# Mutating a minibinder against fructoselysine-6-P-deglycase

The target was the bacterial enzyme fructoselysine-6-P-deglycase, possibly a single domain of it. The site was a largely helical surface of aromatic and aliphatic side chains, bordered by polar loops. All structures and binding outcomes were computed, not measured.

Target sequence: MRSVIWYAPGKKKGRQLGELASQWPMIYTVAAGPLRPLGYKEGIVTLMEFTWTHGCVIESGEFRHGPLEIVEPGVPFLFLLGNDESRHTTERAINFVKQRTDNVIVIDYAEISQGLHPWLAPFLMFVPMEWLCYYLSIYKDHNPDERRYYGGLVEY

Starting binder, 63 residues: METRHEELFKEYEGKFKEKLKEKAEKRVEFLQKYYGMSTEEAEKLFKRMMKVNEEMIDEDDDN

Predicted complex (target, then binder):
Amino acid sequence: MRSVIWYAPGKKKGRQLGELASQWPMIYTVAAGPLRPLGYKEGIVTLMEFTWTHGCVIESGEFRHGPLEIVEPGVPFLFLLGNDESRHTTERAINFVKQRTDNVIVIDYAEISQGLHPWLAPFLMFVPMEWLCYYLSIYKDHNPDERRYYGGLVEY
Amino acid sequence: METRHEELFKEYEGKFKEKLKEKAEKRVEFLQKYYGMSTEEAEKLFKRMMKVNEEMIDEDDDN
Repeated sequence: MRSVIWYAPGKKKGRQLGELASQWPMIYTVAAGPLRPLGYKEGIVTLMEFTWTHGCVIESGEFRHGPLEIVEPGVPFLFLLGNDESRHTTERAINFVKQRTDNVIVIDYAEISQGLHPWLAPFLMFVPMEWLCYYLSIYKDHNPDERRYYGGLVEY
Repeated sequence: METRHEELFKEYEGKFKEKLKEKAEKRVEFLQKYYGMSTEEAEKLFKRMMKVNEEMIDEDDDN
């Protein structure tokens, strides 16, 4: 499985995955439970601000209720895999997707947590997400601090 | 003269690291305040979380 990448903690893996993902026209971010707000913040806000990459967020428990239909070869997915009771819903989505596309990134809190409680996932998993988005911007030759509109540059 | 893009972006990396450390600190402080933990419990949790965060932030300075 060439494209399914289990994220190891740290900056180095973020660089590797950012280079890979820089080739993708968009990314579906999938999350459940305590990671739902992080999925939006990082998979929409950070991704779009740093990299100007199109993004969409899917709730893992709802994946089988419509979203599964868009899975096909080449469609890219980023899974935020928690270690709380909702973990199995994200694992089901991962198992479905990985059989149908090679463009899959999984960031697994179980590999990051060092025994910290599952509810703390959003406060730790944002770091690898931010490194991923930073390096994605680098490999797209885009300054992650550049803005066209945000911060009062234009009237809104 | 053209060089690798990574040389140009290395300057941005240092600034990004600083911002990321600040974000990590603020998030941990928010958690302490939100959950109303005792000072001793909060200090232990804060140190543990920050250690994990800093390992991921500084793991490989790659130069």

## Step 1: F30V

Binder Phe30, in helix 1, had no persistent target contact. With valine there, the predicted hold was neither firmer nor looser. Val30 also stayed off the target, and the starting sequence remained the working design.

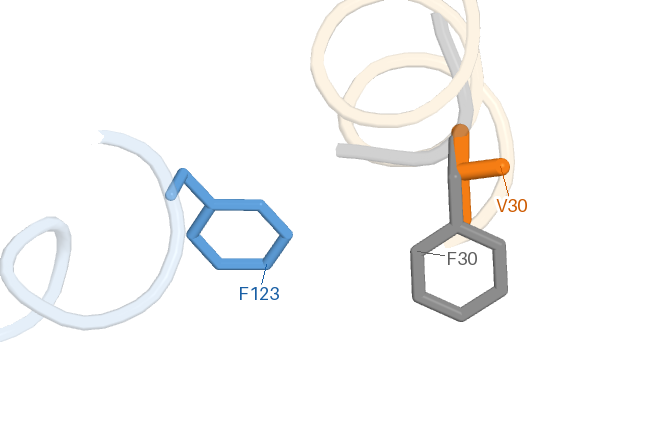
F30V near target Phe123, with the old side chain gray, the new one orange and target residues blue. Dashes in these pictures mark polar contacts in a single prediction; only those that persist from model to model count as bonds in the text.

## Step 2: R27Q and D62L

Binder Arg27, in helix 1, lay against target Phe123 and Phe126, close to the like-charged target Lys41. Binder Asp62, in the tail, was free. The modelled complex was about as tight as before, and neither mutation was kept. Gln27 preserved both ring contacts, suggesting they needed no charge, while Leu62 found no partner.

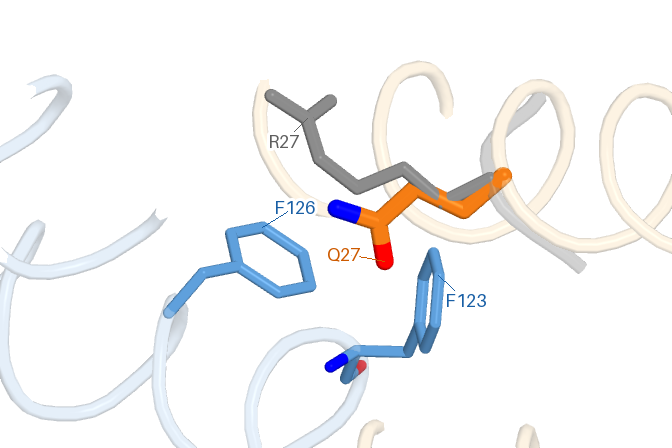
R27Q with target Phe123 and Phe126.

## Step 3: N53K

Binder Asn53, in the loop after helix 2, touched target Val127. The predicted verdict on lysine was favorable, and this became the working design. Lys53 met target Trp131 and made a backbone hydrogen bond with it. The binder repositioned, bringing its Met37 and Lys44 onto target Leu120 and Leu116. Lysine's longer chain probably suited the broad indole ring, though the repositioning may also have helped.

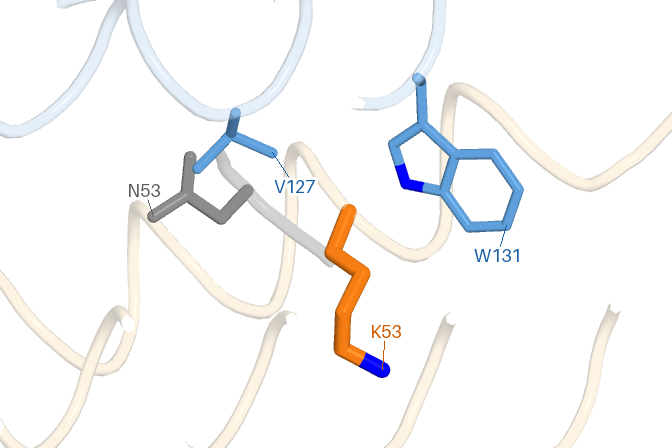
N53K with target Val127 and Trp131, the old binder overlaid on the new pose.

## Step 4: L8M

Binder Leu8, in helix 1, rested on target Ile138. The methionine variant was predicted to bind about the same and was set aside. Met8 kept that contact, so either flexible hydrophobic side chain seemed adequate.

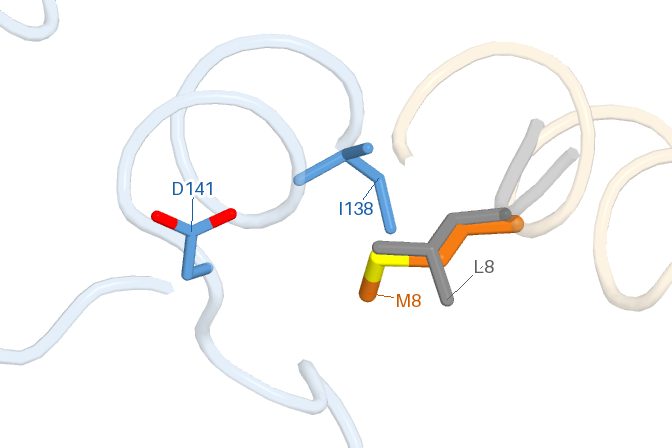
L8M with target Ile138 and Asp141.

## Step 5: E55D and D62E

Binder Glu55, in the loop after helix 2, grazed target Pro9 and Gly10, while binder Asp62 remained free. The computed result was an equivalent binder, which was not retained. Asp55 brushed target Tyr7 and Pro9, and Glu62 engaged nothing. Both swaps conserved charge at marginal positions.

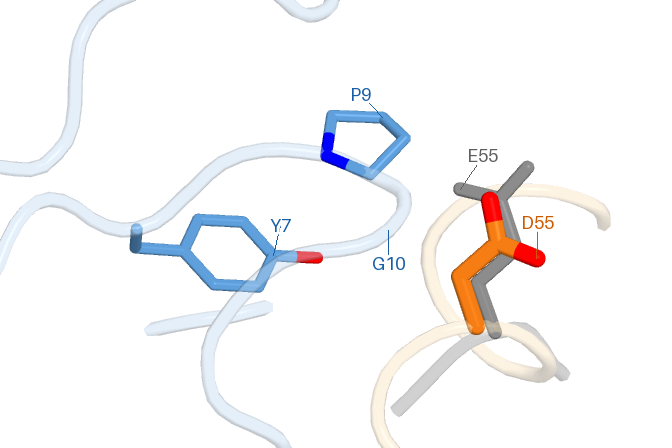
E55D with target Tyr7, Pro9 and Gly10.

## Step 6: D62Q

This mutation neutralized the unengaged binder Asp62. The predicted grip matched that of the working design, which stayed in place. Gln62 only skimmed target Lys12, suggesting that this tail position mattered little.

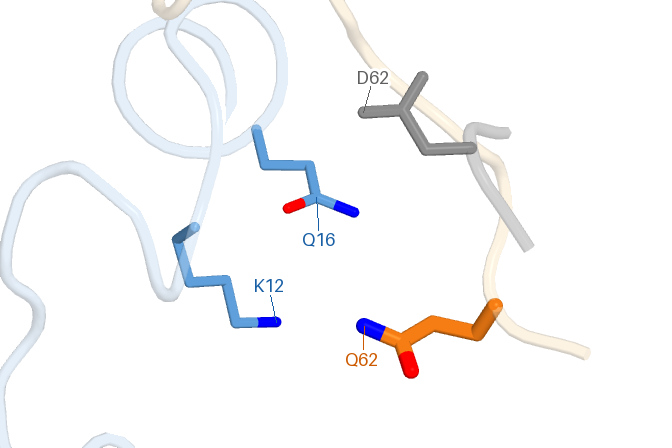
D62Q with target Lys12 and Gln16, the old binder overlaid on the new pose.

## Step 7: F9N and L20M

Both sites lay in binder helix 1. Phe9 contacted target Arg15, Tyr135, Ile138 and Tyr139, with a backbone hydrogen bond involving Tyr134. Binder Leu20 covered target Phe126, Val127, Glu130 and Trp131. The complex was predicted to be about equally tight, and the pair was dropped.

Asn9 hydrogen-bonded to target Tyr134, and Met20 retained target Glu130 and Trp131. The binder shifted, and its Leu8 reached target His142 and Asn143. These contacts may have offset the lost packing.

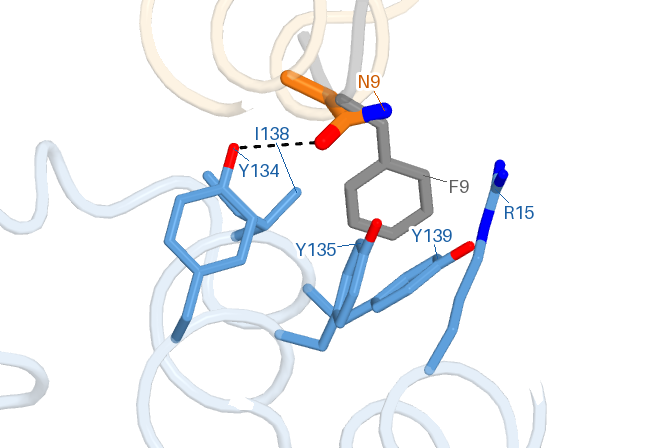
F9N with target Arg15, Tyr134, Tyr135, Ile138 and Tyr139.

## Step 8: F16Y and A24K

In binder helix 1, Phe16 sat among target Phe50, Glu130, Trp131 and Tyr134, and Ala24 lightly touched target Phe126. The modelled verdict was strongly unfavorable, so both mutations were discarded. The binder moved, Tyr16 kept only target Tyr134, and Lys24 made no lasting contact. An added hydroxyl in a snug pocket or a charge beside a hydrophobic patch could each have been responsible.

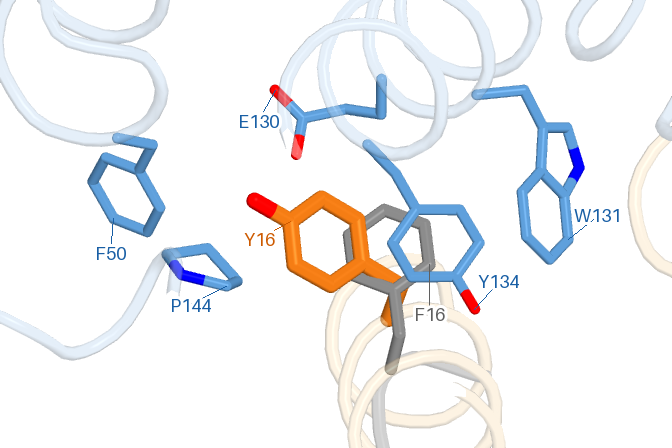
F16Y with target Phe50, Glu130, Trp131 and Tyr134.

## Step 9: R4K

Binder Arg4, early in helix 1, formed a salt bridge with target Asp141. Lysine left predicted binding about the same and was not adopted. Lys4 still touched that aspartate without the bridge, which therefore seemed dispensable.

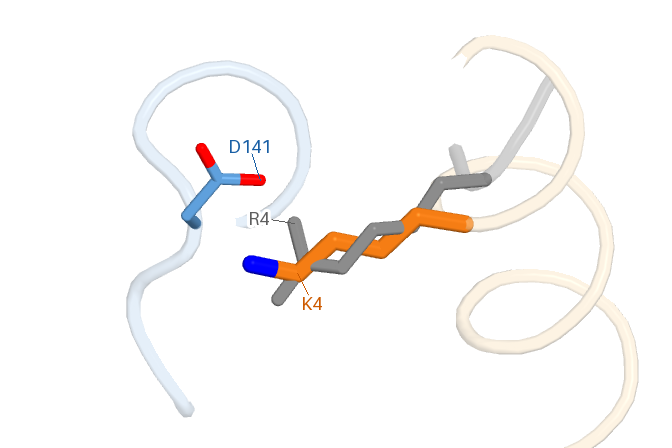
R4K with target Asp141.

## Step 10: A24L and E54P

Binder Ala24 just reached target Phe126, and binder Glu54, in the loop after helix 2, had no stable partner. The prediction was an improved binder, and both mutations entered the working design.

Leu24 lay against target Phe126 and Val127, while Pro54 met target Gly14, Trp131 and Tyr135. Leucine plausibly filled space that alanine left open, and proline offered a rigid, nonpolar surface to the aromatic rings. Their separate contributions were unresolved.

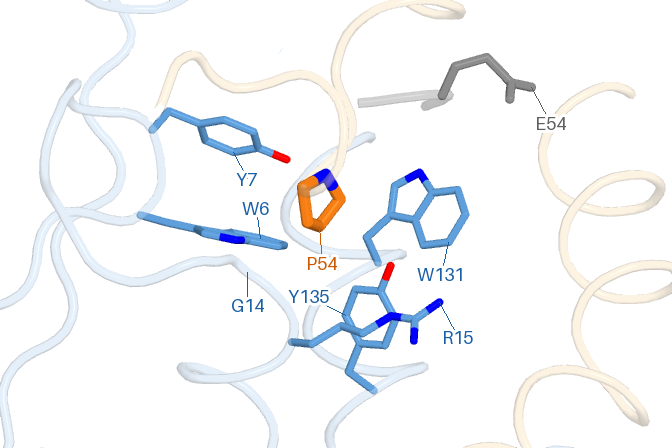
E54P with target Gly14, Trp131 and Tyr135, the old binder overlaid on the new pose.

## Step 11: I57Q and E59P

In binder helix 3, Ile57 contacted target Trp6, while Glu59 was off the interface. The predicted hold was looser, and the pair was rejected. Gln57 merely grazed target Lys13, and Pro59 stayed unengaged. Losing a hydrophobic contact, disturbing the helix with proline, or both could explain this.

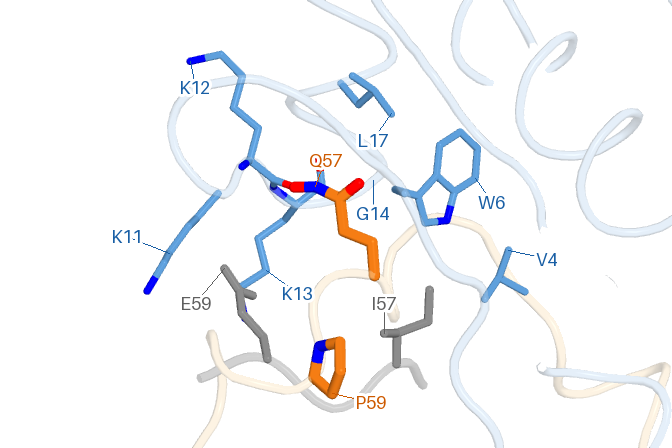
I57Q and E59P with target Trp6 and Lys13, the old binder overlaid on the new pose.

## Step 12: H5S and F9I

Binder His5, in helix 1, touched target Ile138 and Tyr139 and hydrogen-bonded to Asp141. Binder Phe9 spanned target Tyr134, Tyr135, Ile138 and Tyr139. The modelled complex was far less tight, and neither mutation was kept.

In an altered pose, Ser5 retained only target Tyr139, and Ile9 only target Ile138. Isoleucine probably could not cover the tyrosine cluster and lacked the side-chain hydrogen bonding available to Asn9 in step 7. Serine may have added to the loss.

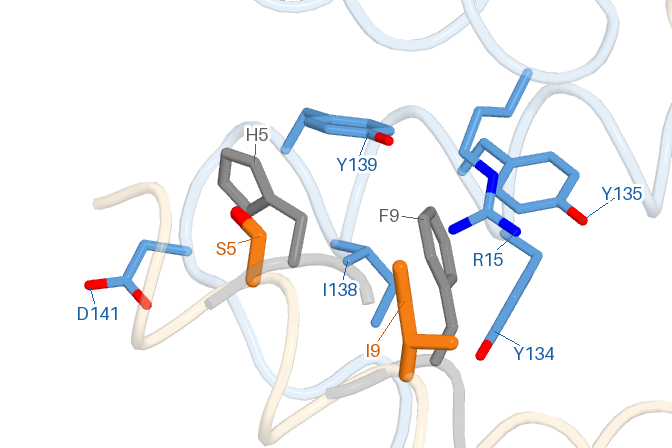
H5S and F9I with target Tyr134, Tyr135, Ile138, Tyr139 and Asp141.

## Step 13: H5P and K53Q

Binder His5 again started against target Ile138, Tyr139 and Asp141, and binder Lys53 against target Trp131. The computed verdict was favorable, and both mutations were carried forward.

Gln53 contacted target Val127 and Trp131 and hydrogen-bonded to the latter, while binder Phe16 regained target Phe50. Pro5 kept only target Tyr139, as Ser5 had, so histidine's hydrogen bond appeared nonessential. Glutamine may have combined reach with useful polarity, and proline is often tolerated near a helix start, but neither was tested alone.

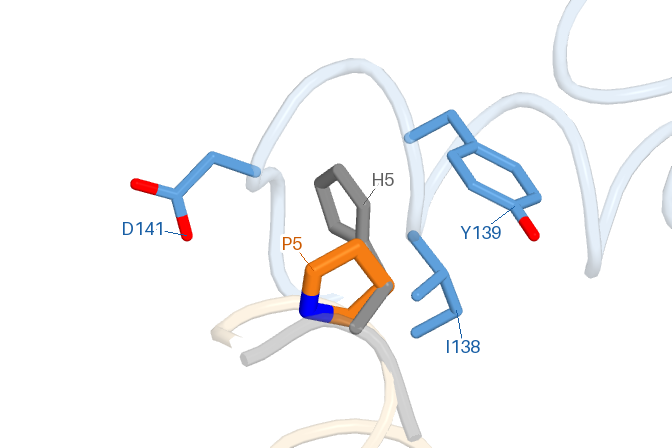
H5P with target Ile138, Tyr139 and Asp141.

## Step 14: R27Q and L45P

Binder Arg27 leaned on target Phe123 and Phe126, and binder Leu45, within helix 2, brushed target Leu116 and Phe123. This variant was predicted to bind much worse and was abandoned. Gln27 kept both rings, and Pro45 touched target Leu116 and Leu124, but the binder was displaced. Since R27Q was tolerated in step 2, helix distortion by proline was the likelier cause.

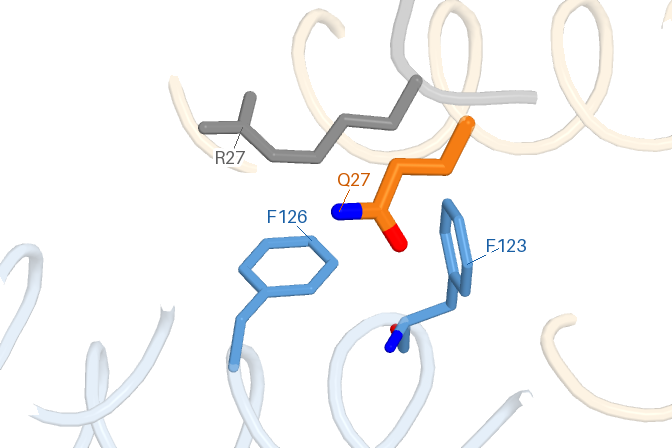
R27Q with target Phe123 and Phe126.

## Step 15: F9G and K44S

Binder Phe9 contacted target Arg15, Tyr134, Tyr135, Ile138 and Tyr139, while binder Lys44, in helix 2, lay on target Leu116. The model gave a severely impaired binder, which was discarded. Both new residues lost contact, and the binder resettled with its Leu8 and Tyr12 off target Ile138. Glycine probably emptied the aromatic site and loosened helix 1, although K44S may have contributed.

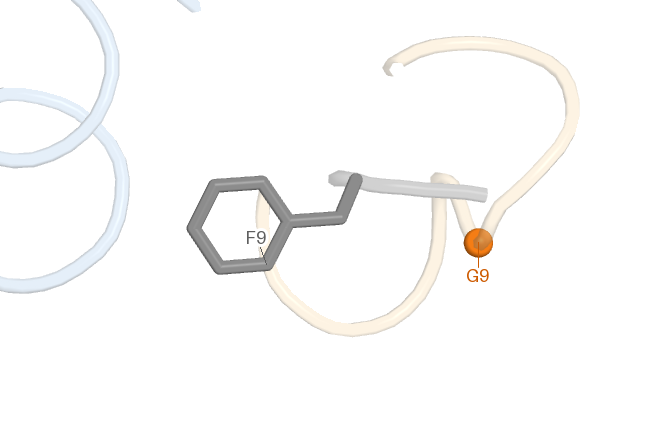
F9G, with the old binder overlaid on the new pose and no target residue close enough to draw.

## Step 16: E13G

Binder Glu13, in helix 1, formed a salt bridge with target Arg15 and touched target Trp131 and Tyr134. With glycine, the predicted hold was essentially unchanged, so the working design stood. Gly13 kept only a backbone hydrogen bond with target Tyr134. Binder Glu55 picked up target Arg15 and Trp131, possibly compensating.

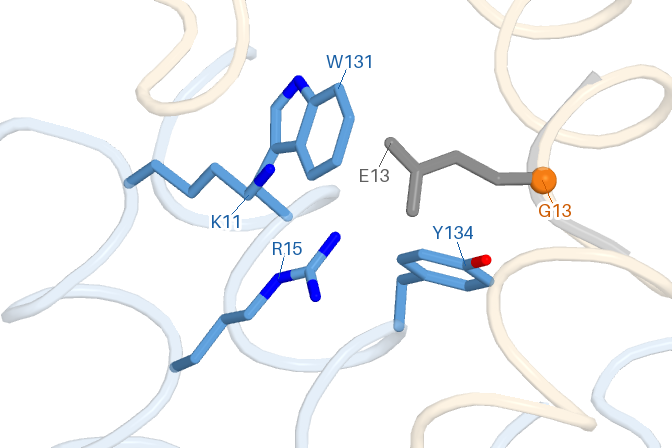
E13G with target Arg15, Trp131 and Tyr134.

## What the predictions favored

The best design came from step 13 and carried H5P, A24L, N53Q and E54P. Its interface was confidently modelled, and its predicted binding was far better than at the start.

Final binder: METRPEELFKEYEGKFKEKLKEKLEKRVEFLQKYYGMSTEEAEKLFKRMMKVQPEMIDEDDDN

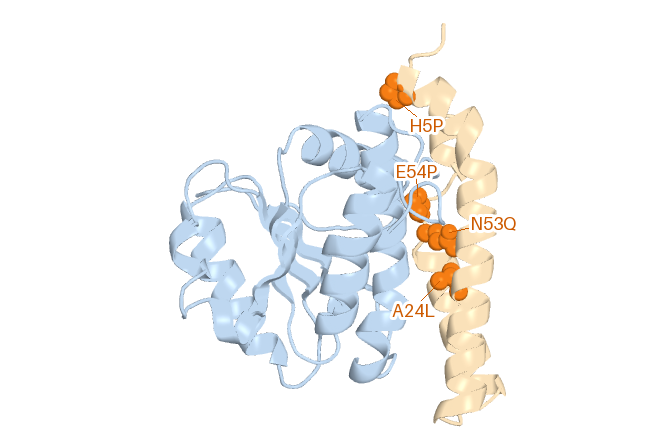
The final complex, with the target pale blue, the binder pale orange and side chains differing from the start as orange spheres.

The predictions favored broad nonpolar coverage by binder helix 1. This meant phenylalanine at position 9 against the target's tyrosines and Ile138, phenylalanine at 16 between target Phe50, Trp131 and Tyr134, and leucines at 20 and 24 over target Phe126. In the loop after helix 2, they favored a long polar side chain at 53 and proline at 54, both reaching target Trp131. Binder helix 2 covered target Leu116, Phe123 and Leu124.

Binder positions 30 and 62 and the salt bridges from 4 and 13 appeared flexible. The changes to avoid, all seen only in pairs, were isoleucine or glycine at 9, tyrosine at 16 with lysine at 24, glutamine at 57 with proline at 59, and proline inside helix 2.